Researcher: The site on this nucleotidyltransferase from Cyanophyceae is mostly helical, and it mixes greasy side chains with acidic and basic ones. How does a nanobody cover the nonpolar surface while giving the charges suitable partners?

The target sequence is: MSSRSWQLRVQDILERIDAISELVIEVSFEDVQNNISLTKAILFDLLVIGEASANIDELIRQKYPEIPWRDIISMRNLVIHEYFRVSLEILWDTVKNDLPTLKQQLQNLLEKESQSSQ

The starting nanobody is: QVQLQESGGGLVQAGGSLRLSCAASGNSYRIAAMGWYRQAPGKEREFVASIFLDDNTSYADSVKGRFTISRDNAKNTVYLQMNSLKPEDTAVYYCAVRGFFGSRTVTRAKYWGQGTQVTVSS

Predicted complex (target, then binder):
Amino acid sequence: MSSRSWQLRVQDILERIDAISELVIEVSFEDVQNNISLTKAILFDLLVIGEASANIDELIRQKYPEIPWRDIISMRNLVIHEYFRVSLEILWDTVKNDLPTLKQQLQNLLEKESQSSQ
Amino acid sequence: QVQLQESGGGLVQAGGSLRLSCAASGNSYRIAAMGWYRQAPGKEREFVASIFLDDNTSYADSVKGRFTISRDNAKNTVYLQMNSLKPEDTAVYYCAVRGFFGSRTVTRAKYWGQGTQVTVSS
Repeated sequence: MSSRSWQLRVQDILERIDAISELVIEVSFEDVQNNISLTKAILFDLLVIGEASANIDELIRQKYPEIPWRDIISMRNLVIHEYFRVSLEILWDTVKNDLPTLKQQLQNLLEKESQSSQ
Repeated sequence: QVQLQESGGGLVQAGGSLRLSCAASGNSYRIAAMGWYRQAPGKEREFVASIFLDDNTSYADSVKGRFTISRDNAKNTVYLQMNSLKPEDTAVYYCAVRGFFGSRTVTRAKYWGQGTQVTVSS
């Protein structure tokens, strides 16, 4: 099968992180609490991030253990089955504090892998 | 807002067992993940174990095979079963609510309990 499909999954993750960033420009936690459509949009993008992470080659995931792959994939399972149990405070913290770090980690991963393929 | 109350600590001989409990109150149906952390005297707080709402678990290498984290949703309580205790397990044990990511990272815990002392004598 395609040995490079993991690169597309990483791009999918980066696109969804950027989409969430755009959704929350000048948005406060109070705004999220009062906007179910916004909350659903964020949750859908987090679901896509988790699904794409689950489809990245295990060997690649093992090379970058600083990236919290198990947590990201578990987040997808939570959203699919238990979204009504998702703390809005935890959701907001993830968006504001965890996603920017994940973006940097994935950009570094792509850079390092492109250098290795030479 | 989430309130956490730990219990079950105490003095135990090496090789013994203890079960710690963490009761969560407040809007706990929205908690994504809970974890146990510990802090020995003069040392930094460290990760012990975590459990997600989907029952995925993670453990520090130093406790794998000896400690088991579990959850009782009916009681809104998380447990840490500690077997084969060693003197180096002596610490204050903290329950915490975590964000979605960084299950092993202390700095990502959002809410902390007050802690319960575990002392393992040789």

Modeller: The structures and outcomes discussed here are a model's predictions, plausible but never measured. Numbering runs sequentially along each chain, without an antibody scheme. At the start, the binder's CDR3 lays F100 and F101 on the nonpolar surface, while its R98, R108 and K110 pair with target aspartates. CDR2 meets the target's S74, N77 and L78. Each variant is compared with the parent sequence, meaning the best design so far.

Researcher: What does A32N do in CDR1?

Modeller: It is predicted to be tolerated, with no real gain. Alanine only grazes the target's L78, whereas asparagine rests against it, and the binder's R30 gains a salt bridge to the target's E82. A polar amide may simply be an indifferent partner for leucine. The parent sequence stays.

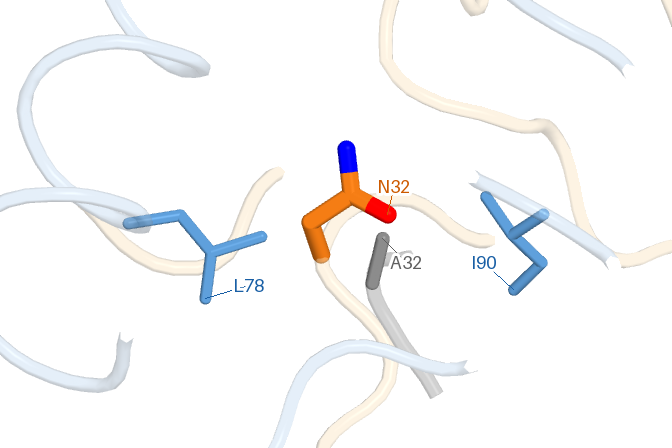
A32N near the target's L78 and I90, with the old side chain gray, the new one orange and target residues blue. Throughout, dashed lines are the polar contacts of just the one model drawn; only those that persist from model to model count as bonds in the text.

Researcher: And R30K/I31V, in the same loop?

Modeller: Computed binding holds level, so neither is kept. Lysine lies against the target's R85 as arginine does, and valine brushes R85 where isoleucine has no stable contact. Both mutations preserve the original chemistry, which may explain the result.

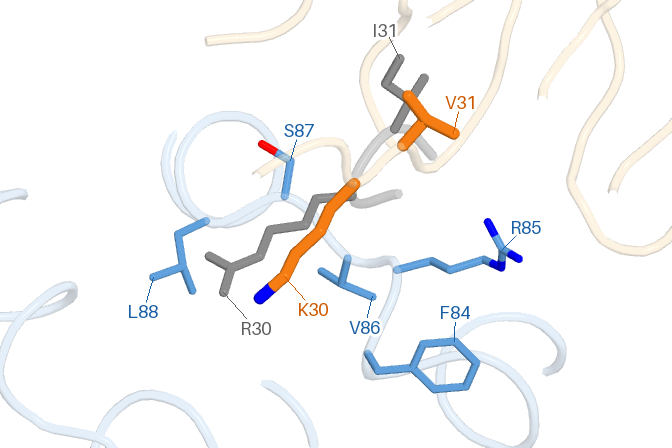
R30K/I31V beside the target's F84, R85, V86, S87 and L88.

Researcher: What about F100E in CDR3?

Modeller: That is predicted to be damaging, and the model cannot place the variant reliably. Phenylalanine covers the target's M75, L78, I90, L91 and T94. Glutamate would probably have to shed water there with no opposite charge to compensate.

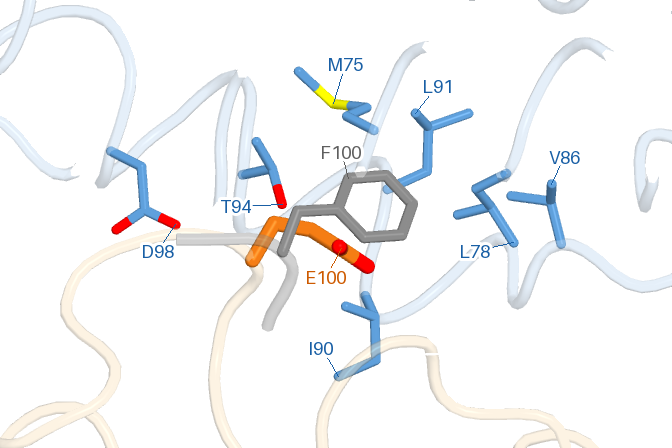
F100E with the target's M75, L78, V86, I90, L91, T94 and D98.

Researcher: How does S103M fare?

Modeller: It is expected to reduce affinity, and no dependable binding arrangement emerges. Serine hydrogen-bonds to the target's D71 through both backbone and side chain. Methionine has no hydroxyl, and its greasy bulk may be unwelcome beside a carboxylate.

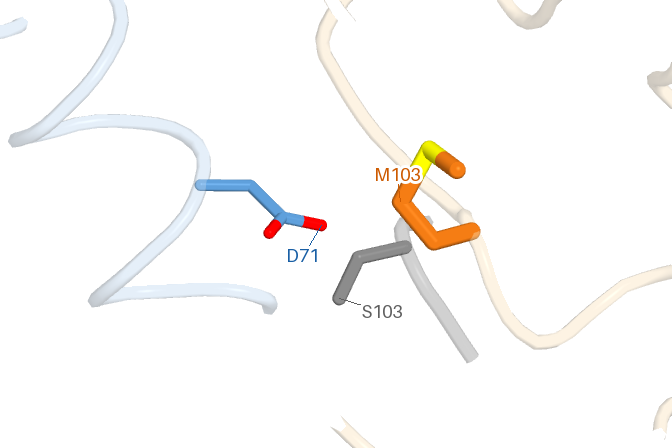
S103M next to the target's D71.

Researcher: Suppose the mutation is R30S.

Modeller: The modelled interface neither improves nor deteriorates. Arginine lies along the target's R85, which serine scarcely reaches. That contact between like charges seems to be worth little, and the parent sequence keeps R30.

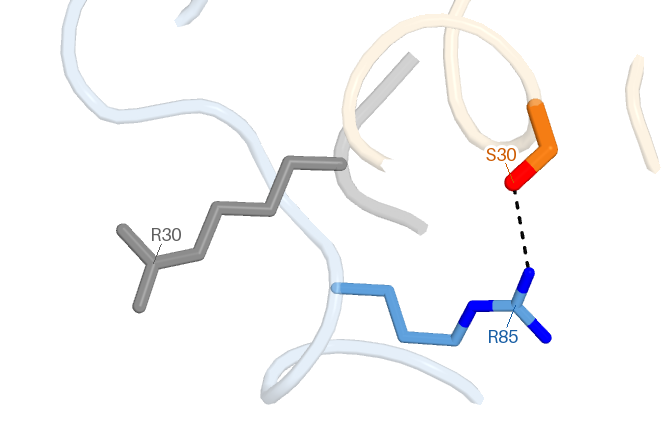
R30S near the target's R85, with the old binder laid onto the new pose.

Researcher: What happens with F101K?

Modeller: The variant is less likely to bind, by the model, and its position on the target becomes uncertain. The ring sits among the target's P68, I72, M75, L99 and L102, flanked by D71, T94 and D98. Despite the nearby acids, this pocket is probably too nonpolar for lysine's charge.

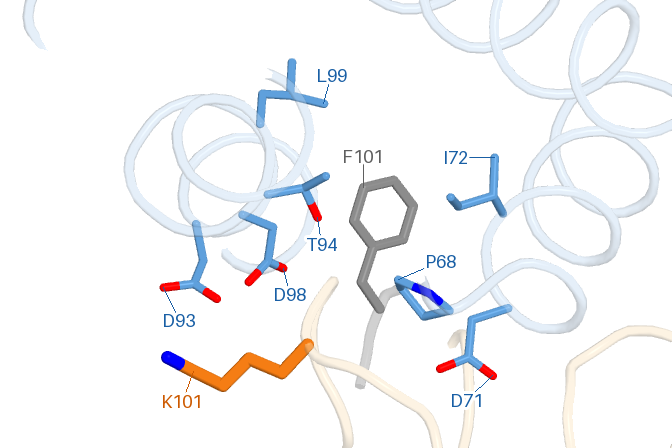
F101K among the target's P68, D71, I72, D93, T94, D98 and L99, with the variant laid onto the earlier pose.

Researcher: And Y111H, at the end of CDR3?

Modeller: Computed binding goes up, and Y111H enters the parent sequence. Histidine hydrogen-bonds to the target's E89, just as tyrosine does. Meanwhile, the binder's L53 leaves the target's L78, and its S103 loses the hydrogen bonds to D71. The smaller ring may fit better, but the contacts do not explain the gain.

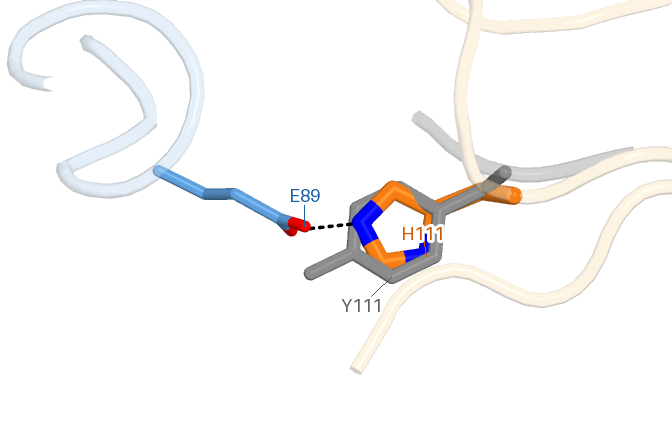
Y111H facing the target's E89, with the old binder laid onto the new pose.

Researcher: With that in place, what does R98H do?

Modeller: It is predicted to be tolerated, though it is not adopted. Arginine's salt bridge to the target's D71 disappears, and histidine finds no lasting partner. However, the binder's F52 and the backbone of G102 pick up D71, and L53 returns to the target's L78, perhaps offsetting the loss.

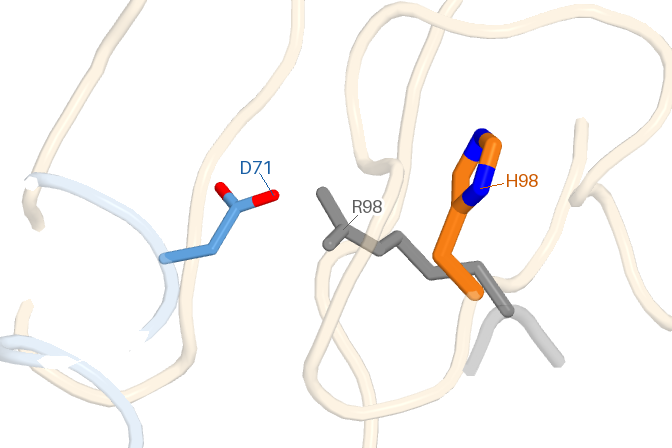
R98H near the target's D71.

Researcher: What comes of F52Y in CDR2?

Modeller: The modelled interface deteriorates. Tyrosine keeps phenylalanine's contact with the target's S74 and adds packing and a hydrogen bond to D71. Yet the binder's D54 loses its hold on S74, and its N56 loses a hydrogen bond to the backbone of the target's R70. Accommodating the hydroxyl may shift the loop at a net cost.

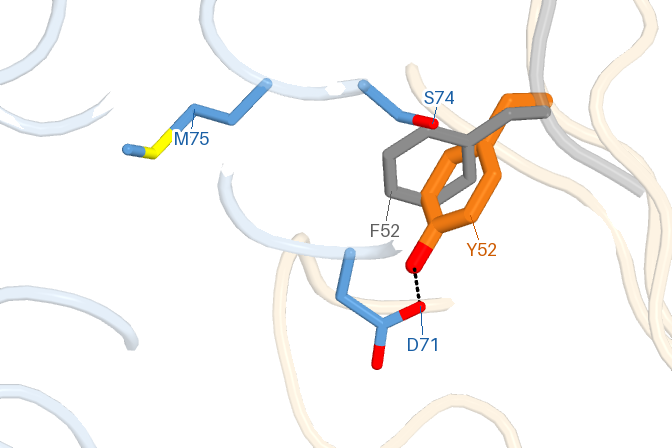
F52Y with the target's D71, S74 and M75.

Researcher: How about R98N?

Modeller: Computed binding goes down. The salt bridge to the target's D71 gives way to a glancing contact with I90. The binder's N56 also loses hydrogen bonds to the target's R70 and S74, and F100 slips off V86. Since histidine is tolerated without the bridge, these wider losses may matter more than the charge alone.

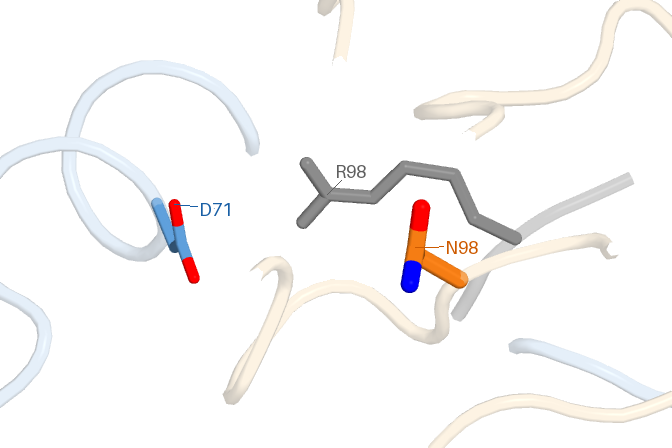
R98N beside the target's D71.

Researcher: What is the outcome for S103R/R108N?

Modeller: The pair is expected to reduce affinity. S103 only skims the target's D71 in this parent sequence, and arginine there makes no steady contact. R108 forms salt bridges to the target's D93 and D98, while asparagine merely brushes D98. Losing those bridges is a plausible cause, though the mutations cannot be separated.

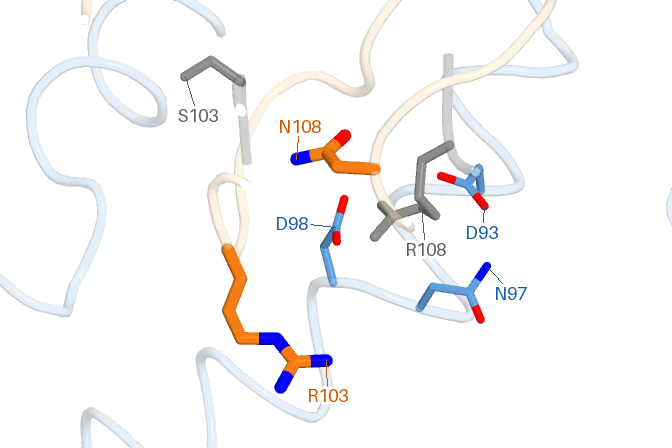
S103R/R108N with the target's D93, N97 and D98.

Researcher: And D54S/R98F?

Modeller: Together they are predicted to be severely damaging, leaving no trustworthy placement. The binder's D54 hydrogen-bonds to the target's S74 and N77, and its R98 pairs with D71. Serine may be too short, and phenylalanine cannot pair with an acid, but either or both could be responsible.

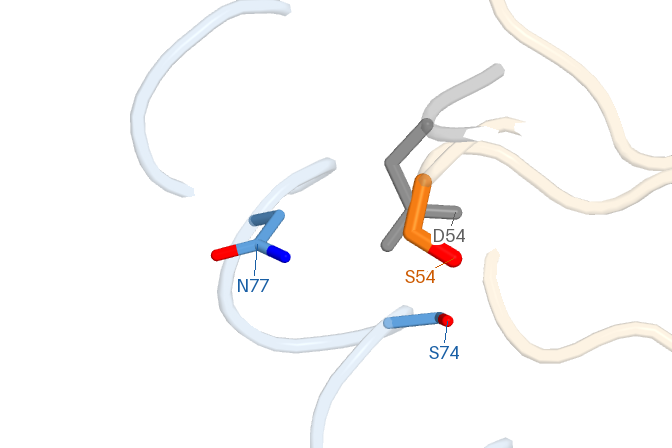
D54S near the target's S74 and N77, with the variant laid onto the earlier pose.

Researcher: What about F52L/G99K?

Modeller: This variant is far less likely to bind, by the model, which cannot settle on an arrangement. The binder's F52 rests on the target's S74, and its G99 just reaches I90. Leucine removes a flat ring, while lysine adds bulk and charge near nonpolar surface. Either might upset the fit.

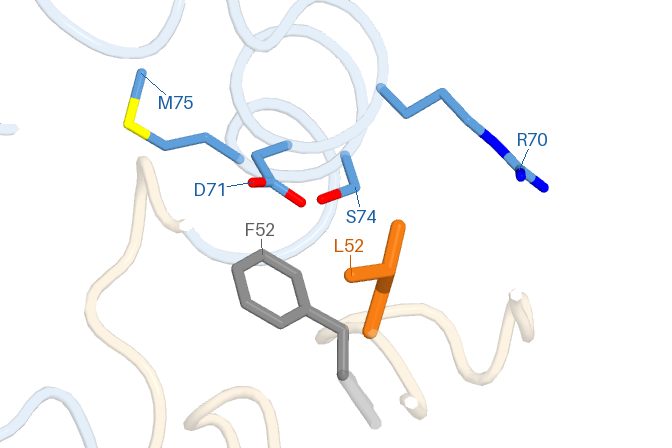
F52L with the target's R70, D71, S74 and M75.

Researcher: How does A32L/F101L fare?

Modeller: It is predicted to be advantageous, and both mutations join the parent sequence. Where A32 touches only the target's L78, leucine also reaches E82 and V86. L101 keeps the target's D71, I72 and D98, gives up P68 and M75, and adds T94. Broader coverage by CDR1 and a pocket that remains filled with hydrocarbon could explain this, but neither mutation can be credited alone.

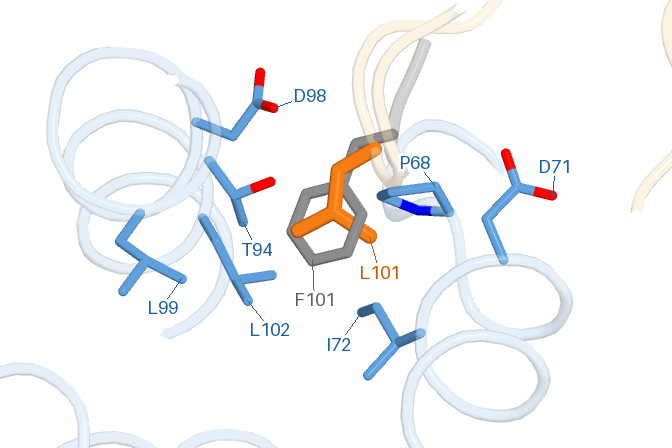
F101L among the target's P68, D71, I72, T94, D98, L99 and L102.

Researcher: What does R98P do on that background?

Modeller: It is expected to reduce affinity. Proline gives up the salt bridge to the target's D71 and hardly reaches I90, and the binder's T57 loses its backbone hydrogen bond to the target's R70. Proline's rigid backbone may also distort the base of CDR3.

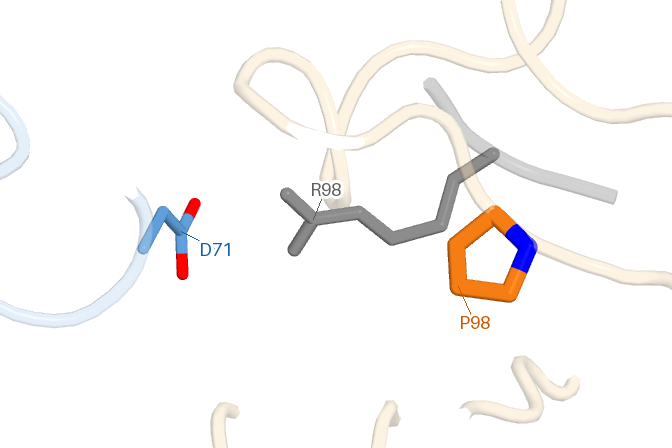
R98P near the target's D71.

Researcher: And V97F/G99Y?

Modeller: Computed binding goes down sharply, and the complex no longer has a reliable geometry. The binder's V97 and G99 each lie just within reach of the target's I90. Aromatic rings may overcrowd that space or reshape the loop. Both variants that replace G99 fare very poorly, although each carries another mutation.

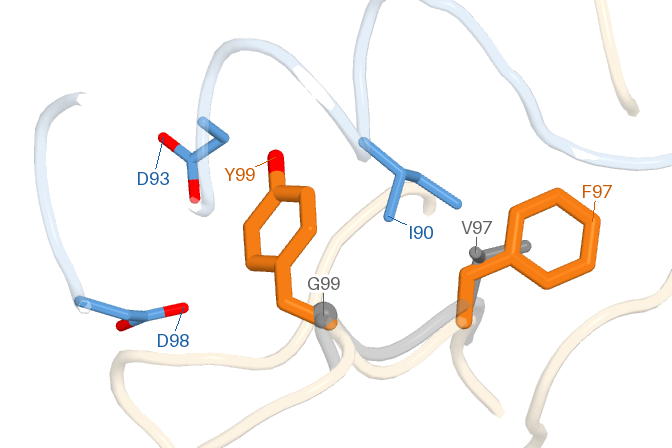
V97F/G99Y with the target's I90, D93 and D98.

Researcher: What happens with T57I in CDR2?

Modeller: The modelled interface improves, so the parent sequence takes on T57I. Both residues hydrogen-bond to the target's R70 through the binder's backbone, so the contacts offer no explanation. Isoleucine keeps threonine's branched shape and might steady the local strand, but that is conjecture.

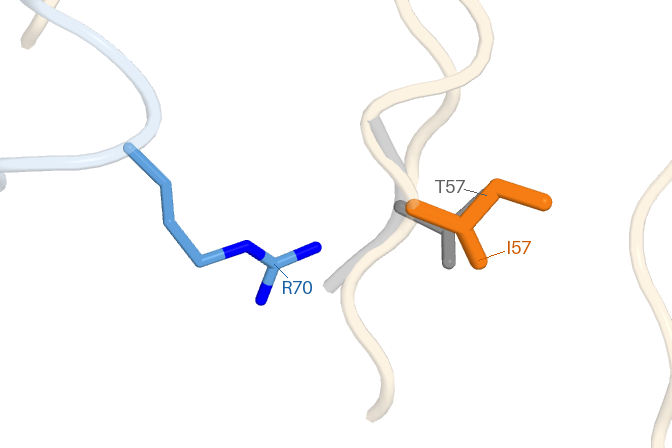
T57I beside the target's R70.

Researcher: What about I31L/A109V?

Modeller: The combination is predicted to be highly damaging. Neither position holds a contact with the target, before or after. Nearby, the binder's R30 loses its packing on the target's E82 and its backbone hydrogen bond with R85, while L32 trades L78 for R85. The effect is probably indirect, through loop shape, and cannot be assigned to one mutation.

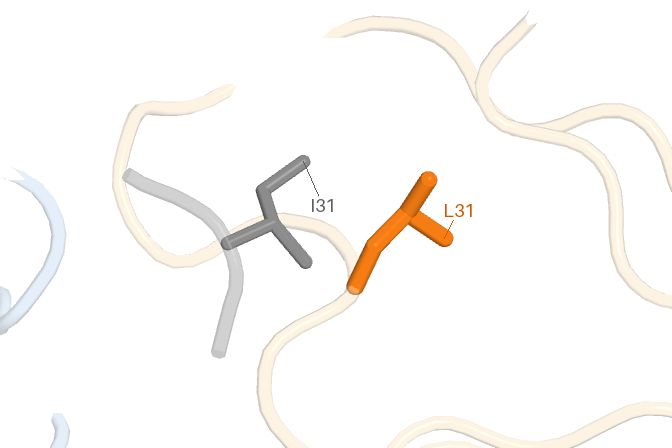
I31L, with no target residue close enough to be drawn.

Researcher: And L53G?

Modeller: The variant is less likely to bind, by the model. L53 lies on the target's L78 in this parent sequence, and glycine has no side chain to do so. The binder's D54 also loses its hydrogen bond to the target's S74, and L32 leaves V86. Lost nonpolar cover and a floppier CDR2 are both plausible reasons.

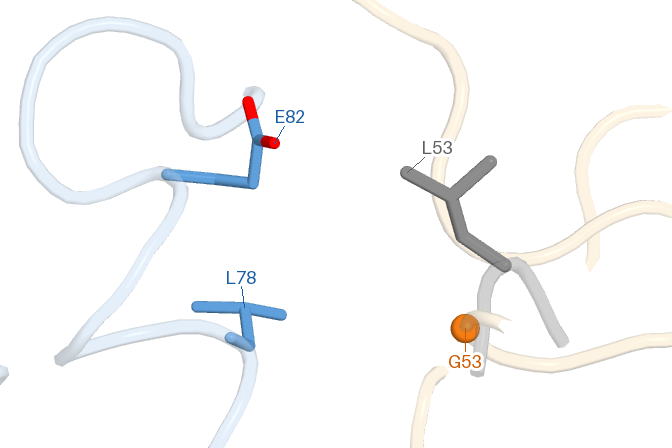
L53G near the target's L78 and E82.

Researcher: Which design comes out best overall?

Modeller: The one carrying A32L/T57I/F101L/Y111H. It is predicted to bind far better than the starting nanobody, and its interface is modelled with confidence.

Its sequence is: QVQLQESGGGLVQAGGSLRLSCAASGNSYRILAMGWYRQAPGKEREFVASIFLDDNISYADSVKGRFTISRDNAKNTVYLQMNSLKPEDTAVYYCAVRGFLGSRTVTRAKHWGQGTQVTVSS

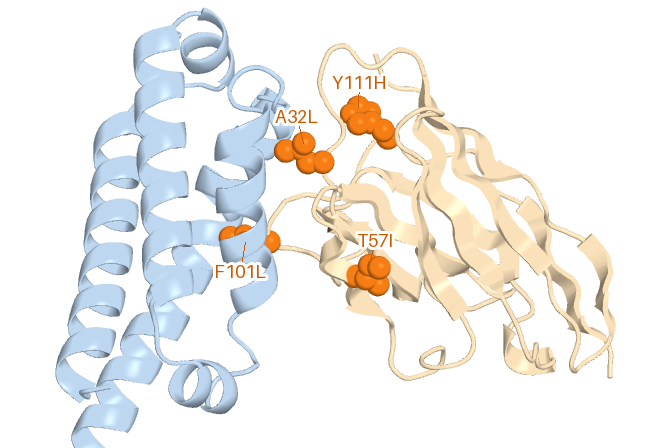
The final complex, with the target pale blue, the binder pale orange and side chains that differ from the start as orange spheres.

Researcher: So what does this target want from a binder?

Modeller: The predictions favor a nonpolar center with polar partners around it. In the center, the binder's F100 covers the target's M75, V86 and I90, and its L101 sits against I72 and T94. Leucines at binder positions 32 and 53 cover the target's L78, with F52 alongside.

Around that, the favored design pairs its R108 and K110 with the target's D93, R108 also with D98, and H111 with E89. The target's D71 meets the binder's small, polar S103 and its R98, for which histidine is the only tolerated replacement seen. The binder's D54 and N56 hydrogen-bond to the target's S74, with D54 also reaching N77. Isoleucine is preferred to threonine at binder position 57, while position 30 is permissive in the starting design.

The predictions argue against charge at binder positions 100 and 101, methionine at 103, tyrosine at 52 and glycine at 53. More tentatively, since the evidence comes from paired mutations, they favor keeping G99 small and leaving I31 and A109 alone. Above all, they disfavor gaining one contact at the expense of those its neighbors already make.